# Side-chain swaps in a minibinder against a bacterial DUF4242 protein

The target is a bacterial DUF4242 domain-containing protein.

Target sequence: MFVAVEHTIQDPEAFWAKAGEIVPNLPAHVKLHQCFPNKNGTRGICIWEGESVRAIQSYLDGQVGHVSSNEYFEVENKDSIALPSGITSSARSGRTSDDTTGRRAPGASAPPA

Starting binder sequence: SPPRRPRVLTPADLVQRIVDFAEEGADPEAYAAPSESMPEHPPRTLFGRLDRIFLEAAARGPDGPEALRRRLRELLREVEAQ

Predicted starting complex, target first:
Amino acid sequence: MFVAVEHTIQDPEAFWAKAGEIVPNLPAHVKLHQCFPNKNGTRGICIWEGESVRAIQSYLDGQVGHVSSNEYFEVENKDSIALPSGITSSARSGRTSDDTTGRRAPGASAPPA
Amino acid sequence: SPPRRPRVLTPADLVQRIVDFAEEGADPEAYAAPSESMPEHPPRTLFGRLDRIFLEAAARGPDGPEALRRRLRELLREVEAQ
Repeated sequence: MFVAVEHTIQDPEAFWAKAGEIVPNLPAHVKLHQCFPNKNGTRGICIWEGESVRAIQSYLDGQVGHVSSNEYFEVENKDSIALPSGITSSARSGRTSDDTTGRRAPGASAPPA
Repeated sequence: SPPRRPRVLTPADLVQRIVDFAEEGADPEAYAAPSESMPEHPPRTLFGRLDRIFLEAAARGPDGPEALRRRLRELLREVEAQ
């Protein structure tokens, strides 16, 4: 299930630092697909994937809810939506024997300047 | 009563929200792509098209935010027309 999250970020420095810590180490059932921040990093829309809206909400509120206010929306996942398919951050090709060798969940957070 | 149910976004709803964020001053240089930073050519998915739009806007430097808004509004019209 895909979940759109609208962030209103009270502490941009802390929020983005936390995001940079958690995204490379997401739980196996949680994925970040895209993040569209605004200019000063105080607002943004991110597209997540998880078991449910509640699962994503519980995870994100637990991680960044102290520095942001977030709204959660289910994204309709039809064939016509055609979200980035065949690419997941957690298991790119089912490589279980070499999970950490230079492979990370890259670019899933706002890049630092 | 239970918490209010989150709204379900159609493709057009999602693009509209991204357009609204672009109007508020989205920063294409801060855009975070999927784990694969290699956009398909031509992009066939909605998010592939968004990825391409943001990456191309980032490459335009100071003109990027205006190009982003223009391209996103064009995408919205296409999605609404389908």

All structures and binding outcomes described here were predicted by computation, and none was measured.

## Trial 1: A33L

A33L left the binder likely on par with the starting design, which remained the current lead. Position 33, in the binder's second helix, made no consistent contact with the target as either alanine or leucine. The pose moved, but the larger hydrophobic side chain apparently found nothing to rest against.

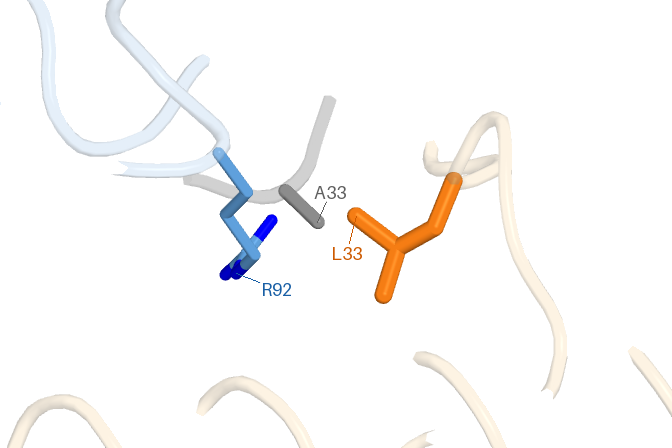
A33L is shown near target Arg92, with the old side chain gray, the new one orange and target residues blue. Throughout, dashed lines are the polar contacts of just the one model drawn; the description keeps to bonds found in a majority of the models.

## Trial 2: L46K

As for L46K, the binder was predicted to bind about as well as before, and the lead stood. Leu46, in the third helix, had formed backbone hydrogen bonds with target Ile81 and Ala82. In a shifted pose, Lys46 lay against target Pro84 instead, and binder Phe47 lost target Gln34 and Ile47. New packing may have compensated: binder Leu9 reached target Val75, binder Ile18 reached target Ile45, and binder Val79 reached target Ile81.

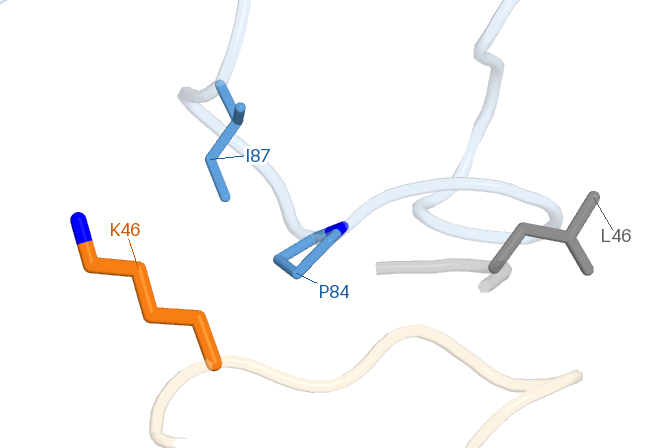
L46K is shown with target Pro84 and Ile87.

## Trial 3: T10R/D27Q

The complex with T10R/D27Q was likely looser than with the current lead, so neither swap was kept. Both loop positions held their contacts: residue 10 still grazed target Glu76, and residue 27 still rested on target Lys39. Elsewhere, binder Leu50 lost target Phe36. Removing a negative charge beside a lysine could be costly, but the effects of the two swaps could not be separated.

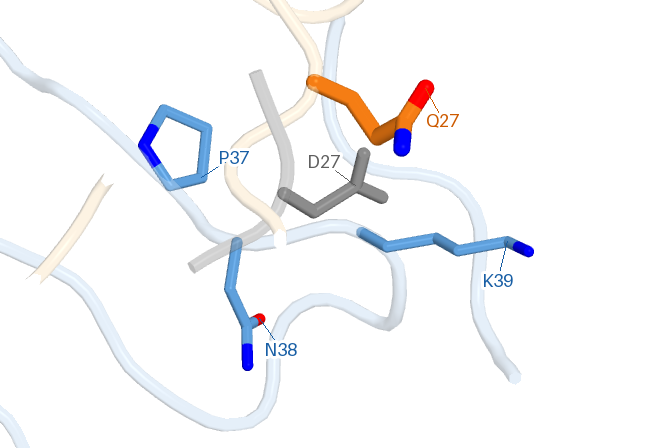
D27Q is shown with target Pro37, Asn38 and Lys39.

## Trial 4: G25A

G25A gave a predicted affinity level with the current lead and was not adopted. Glycine and alanine at this loop position both only brushed target Asn38 and Lys39. The loop seemed to have room for a methyl group but little use for it.

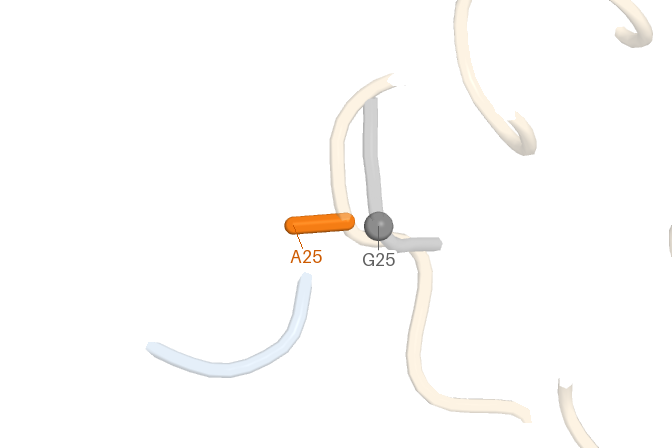
G25A is shown, with no target residue close enough to draw.

## Trial 5: R44P

With R44P, the binder ended up with much the same predicted binding, leaving the lead unchanged. Loop residue Arg44 had skimmed target Ala82, and Pro44 skimmed target Ser80. The pose shifted, and binder Ile18 came off target Phe36. Tolerance of so drastic a swap suggested that the arginine contributed little.

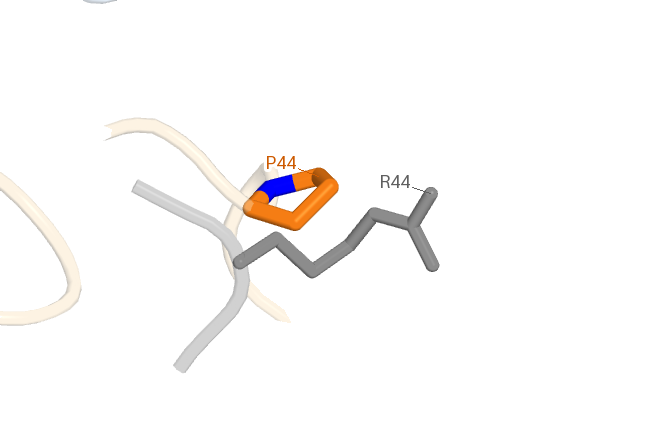
R44P is shown, with no target residue near enough to appear.

## Trial 6: L14N

The complex bearing L14N was predicted to be looser than that of the current lead, and the swap was dropped. Leu14, in the first helix, had sat against target Ile47 and Val75, while Asn14 kept only Val75. As the pose moved, binder Leu46 lost its backbone bond to target Ala82, and binder Leu50 left target Phe36. Asparagine probably suited this hydrophobic patch poorly, because those side chains offer its amide no hydrogen-bonding partner.

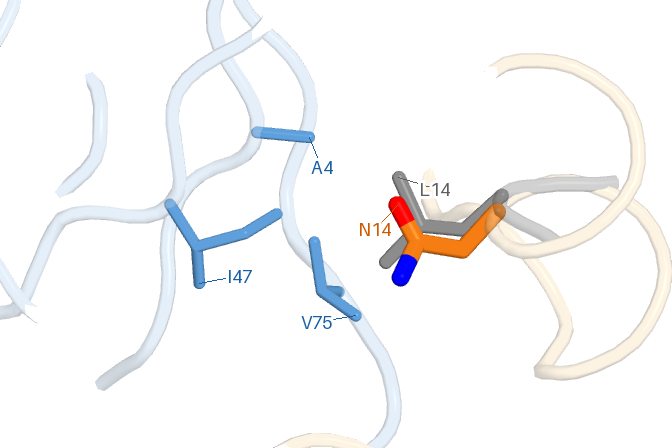
L14N is shown with target Ala4, Ile47 and Val75.

## Trial 7: L50A

L50A made the binder likely weaker than the current lead and was discarded. Leu50, in the third helix, had leaned on target Phe36, whereas Ala50 had no lasting contact. The pose also changed, breaking the backbone bond between binder Leu46 and target Ala82. A methyl group was presumably too short to cover the aromatic ring or support the helix in the same position.

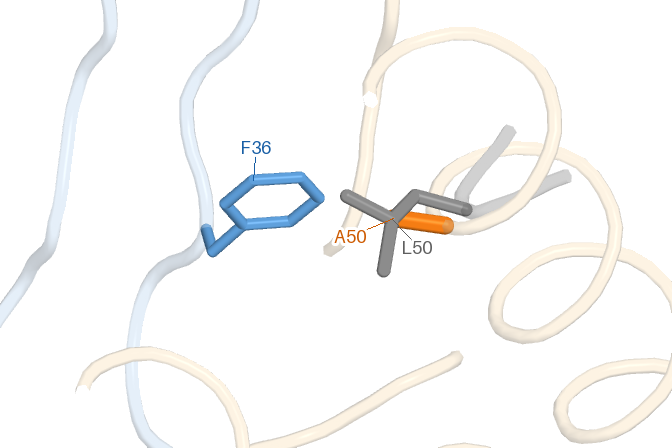
L50A is shown with target Phe36.

## Trial 8: V8N

As for V8N, predicted binding stayed about the same, and the lead was retained. Valine and asparagine at this loop position both lay against target Glu74 and Glu76. The same amide that fared poorly at position 14 was tolerated here, plausibly because its neighbours were polar.

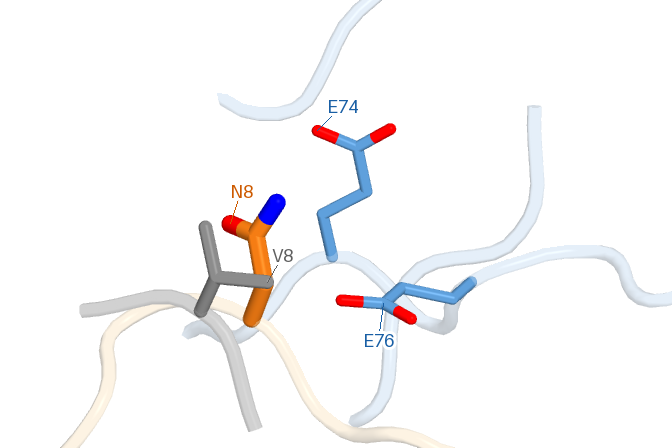
V8N is shown with target Glu74 and Glu76.

## Trial 9: D51M

The complex with D51M was likely tighter, and this variant became the current lead. Position 51, in the third helix, only grazed target Gln34 before and after, so its own contacts did not explain the gain. In the shifted pose, binder Leu46 traded its backbone bond with target Ala82 for one with Ser80, and binder Phe47 gained packing on target Ile81. Binder Leu50 lost target Phe36, so that loss was not always decisive. Removing a charge at the interface edge may have let the helix settle differently.

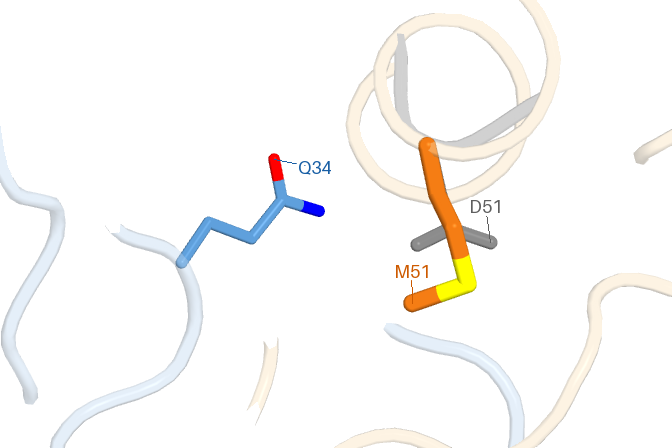
D51M is shown with target Gln34.

## Trial 10: L9G

L9G left the binder likely far looser than the current lead and was rejected. Gly9 kept the loop's backbone hydrogen bonds to target Glu74 and Glu76 but lost the leucine's packing on target Phe73. Binder Leu46 also lost its bond to target Ser80, while binder Phe47 gained target Pro84. Backbone pairing alone was apparently insufficient: the leucine probably both buried hydrophobic surface and restrained a loop that glycine made more flexible.

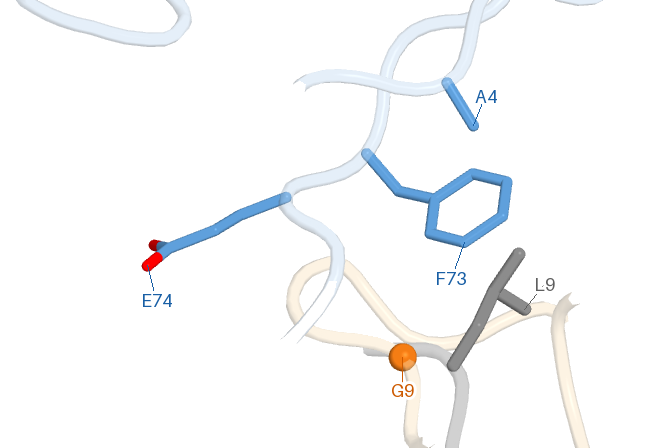
L9G is shown with target Ala4, Phe73 and Glu74.

## Trial 11: F21W/Y31V

With F21W/Y31V, the binder ended up worse in predicted binding, and the pair was set aside. Phe21, in the first helix, had covered target Phe36, Pro37, Asn38, Arg43, Gly44 and Ile45. Trp21 no longer reached Phe36 or Gly44. In the second helix, Val31 kept target Phe36 but lost the tyrosine's contact with target Gln34.

The pose shifted, and binder Leu14 left target Val75. New contacts from binder Ile18, Thr45 and Met51 did not make up the difference. An oversized ring at 21, a shortened side chain at 31, or both could have been responsible.

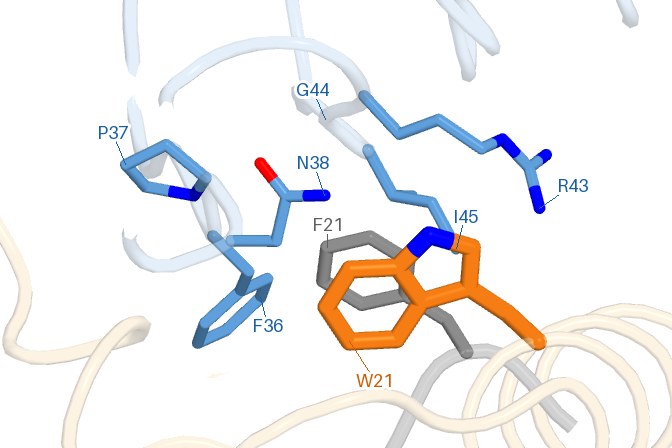
F21W is shown with target Phe36, Pro37, Asn38, Arg43, Gly44 and Ile45.

## Trial 12: P6G/I18L

The complex bearing P6G/I18L was predicted to be far tighter, and both swaps entered the current lead. Loop position 6 only brushed target Phe73 as either residue. In the first helix, Leu18 kept the isoleucine's contact with target Phe36 and added target Ile45, with a change in pose. Leucine branches farther from the backbone and favors helices, which may have improved the fit, while glycine may have freed the loop. Neither swap was tried alone, so the credit belonged to the pair.

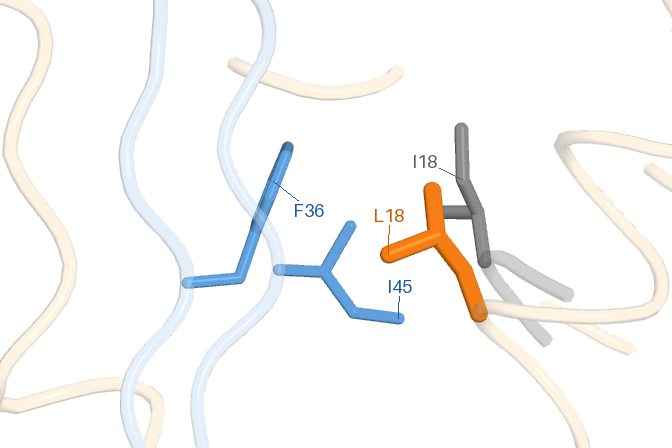
I18L is shown with target Phe36 and Ile45.

## Trial 13: P34S

P34S made the binder likely tighter than the current lead, which it replaced. Pro34, in the second helix, had packed against target Val23 and Leu32, whereas Ser34 merely grazed target Cys35. The pose changed, and hydrogen bonds from binder Ala32 to target Cys35 and from binder Ser35 to target Leu32 disappeared.

In exchange, binder Tyr31 packed on target Cys35, binder Met38 on target Gln34, and binder Val8 on target Glu76. Since the serine itself touched so little, the benefit probably came from releasing proline's constraint on the backbone.

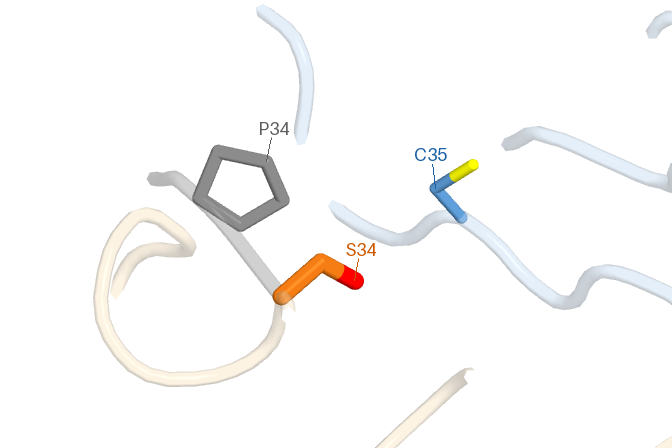
P34S is shown with target Cys35.

## Trial 14: T45S

As for T45S, the binder was expected to bind about as well as before, and the swap was not carried forward. Loop residue Thr45 had rested on target Ala82 and Leu83, while Ser45 only skimmed target Ser80 and Ile81. The pose moved, and binder His41 lost its hydrogen bond to target His33. These contacts appeared to be expendable.

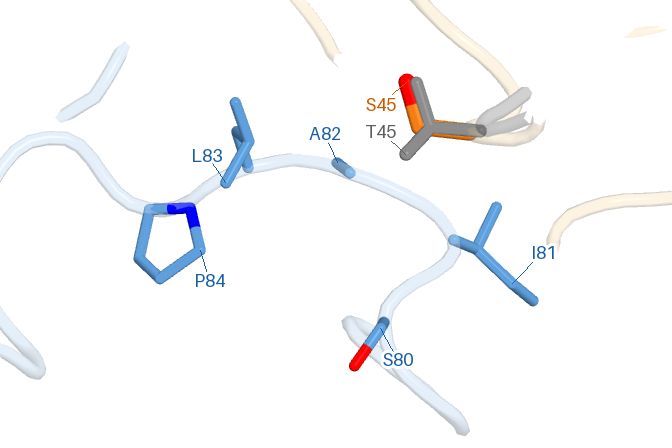
T45S is shown with target Ser80 through Pro84.

## Trial 15: F54W

The complex with F54W was likely looser than with the current lead, which stayed in place. Both rings at this third-helix position packed on target Phe36. With tryptophan, however, the pose shifted, binder Met38 lost target Gln34, and binder Pro39 lost target His33. The bulkier ring may have crowded its surroundings in this design and displaced that loop.

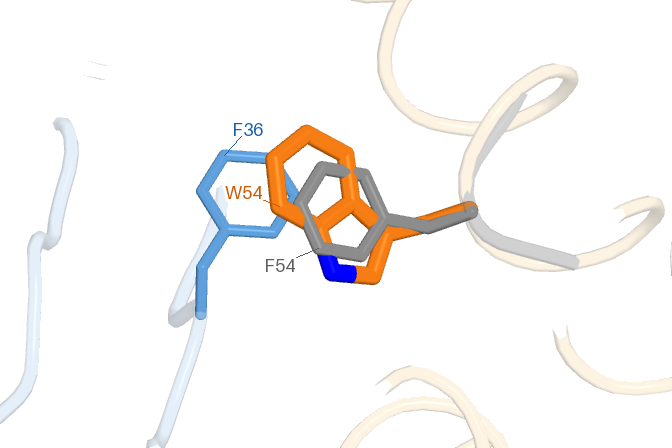
F54W is shown with target Phe36.

## Trial 16: E40K

E40K left the binder likely on par with the current lead and was not kept. Neither glutamate nor lysine at this loop position made a persistent contact with the target, which probably explained why reversing the charge mattered so little.

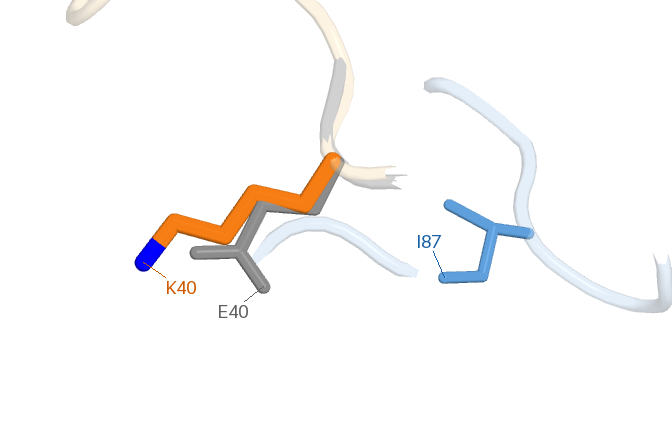
E40K is shown near target Ile87.

## Trial 17: F21L/F54W

With F21L/F54W, the binder ended up with similar predicted binding, and the lead held. Leu21 retained target Phe36, Arg43 and Ile45 but gave up Pro37, Asn38 and Gly44. Trp54 still packed on target Phe36. Binder Leu14 gained target Ile47, while binder Asp27 lost target Asn38 and binder Ala30 lost target Pro37.

Because F54W alone had weakened predicted binding, F21L seemed to offset it. Both positions met Phe36, so shrinking one side chain may have made room for enlarging the other. F21L was not tried alone.

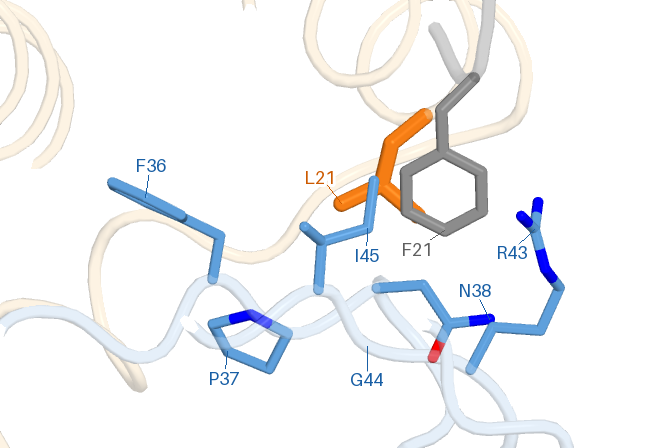
F21L is shown with target Phe36, Pro37, Asn38, Arg43, Gly44 and Ile45.

## Trial 18: L46E

The complex bearing L46E was predicted to be far looser than that of the current lead, and the swap was rejected. Leu46 had both packed on target Ile81 and hydrogen-bonded to its backbone. Glu46 did neither and only brushed target Ser80. The shifted pose cost binder Arg17 its packing on target Glu6, and broke hydrogen bonds from binder Tyr31 to target Gln34 and binder His41 to target His33. Binder Leu14 and Thr45 gained contacts with target Ile47 and Asn77, respectively.

Lysine had been tolerated here in the starting design, so charge as such was an incomplete explanation. Its long aliphatic stem can stand in for some hydrophobic packing, which the shorter, acidic glutamate may have been unable to do.

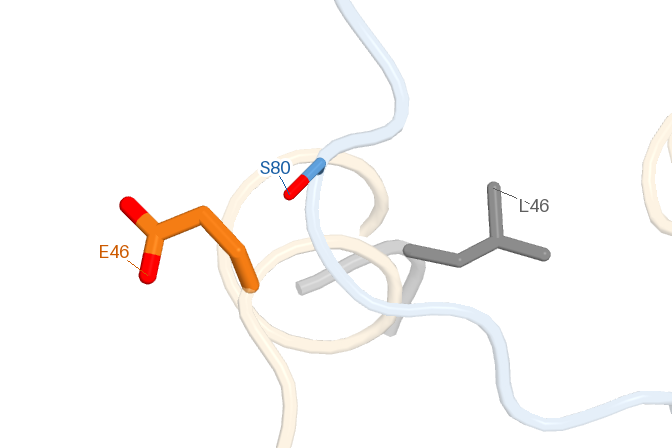
L46E is shown with target Ser80.

## Trial 19: E40K/T45S

E40K/T45S gave a binder likely on par with the current lead, and the pair was not adopted. Lys40 again had no regular partner on the target. Ser45 kept target Ala82 but lost Leu83, and binder Leu14 gained target Ile47. Two swaps that had made little difference separately made little difference together.

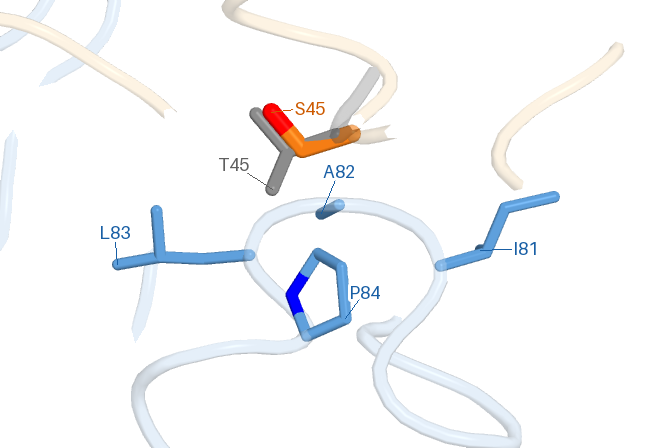
T45S is shown with target Ile81 through Pro84.

## The final design

The best design came from trial 13 and carried P6G/I18L/P34S/D51M. It was predicted to bind far better than the starting design, and its interface was modelled with confidence.

Final binder sequence: SPPRRGRVLTPADLVQRLVDFAEEGADPEAYAASSESMPEHPPRTLFGRLMRIFLEAAARGPDGPEALRRRLRELLREVEAQ

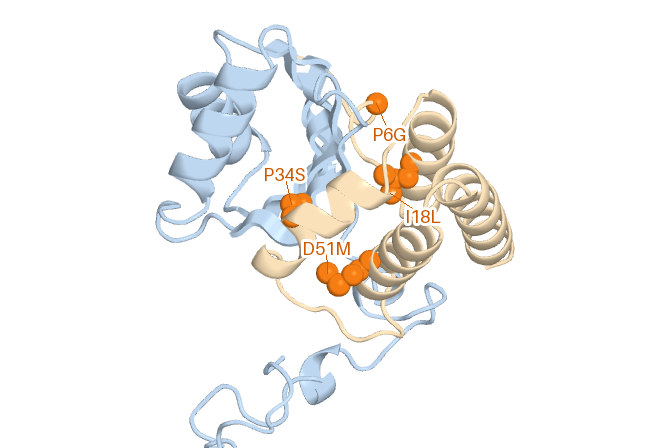
The final complex is shown with the target pale blue, the binder pale orange and the side chains that differ from the start as orange spheres.

## What this target wants from a binder

The predictions favored well-fitted hydrophobic cover for target Phe36 and Ile45. Binder Leu18 and Phe21 reached both, while Tyr31, Leu50 and Phe54 also surrounded Phe36. Size appeared to matter: alanine at 50 was unfavorable, and tryptophan at 54 was tolerated only alongside leucine at 21. F21W/Y31V was also a pairing to avoid.

Along the target strand containing Phe73 and Glu74, the models favored backbone pairing through binder Arg7 and Leu9, backed by a hydrophobic side chain at 9 rather than glycine. Binder position 14 preferred leucine to asparagine. Near target Ile81, the final model used binder Leu46 and Phe47, and glutamate at 46 was strongly disfavored. Salt bridges from binder Arg17 to target Glu6 and from binder Glu24 to target Arg43 were present in both the starting and final models, although no swap tested them.

Binder positions 8, 25, 33, 40, 44 and 45 accepted the swaps tried without predicted benefit. The predictions favored methionine over aspartate at 51, serine over proline at 34, and Gly6 together with Leu18. Apart from Leu18, these residues hardly touched the target, which suggested that how the binder settled against it mattered alongside direct side-chain contact.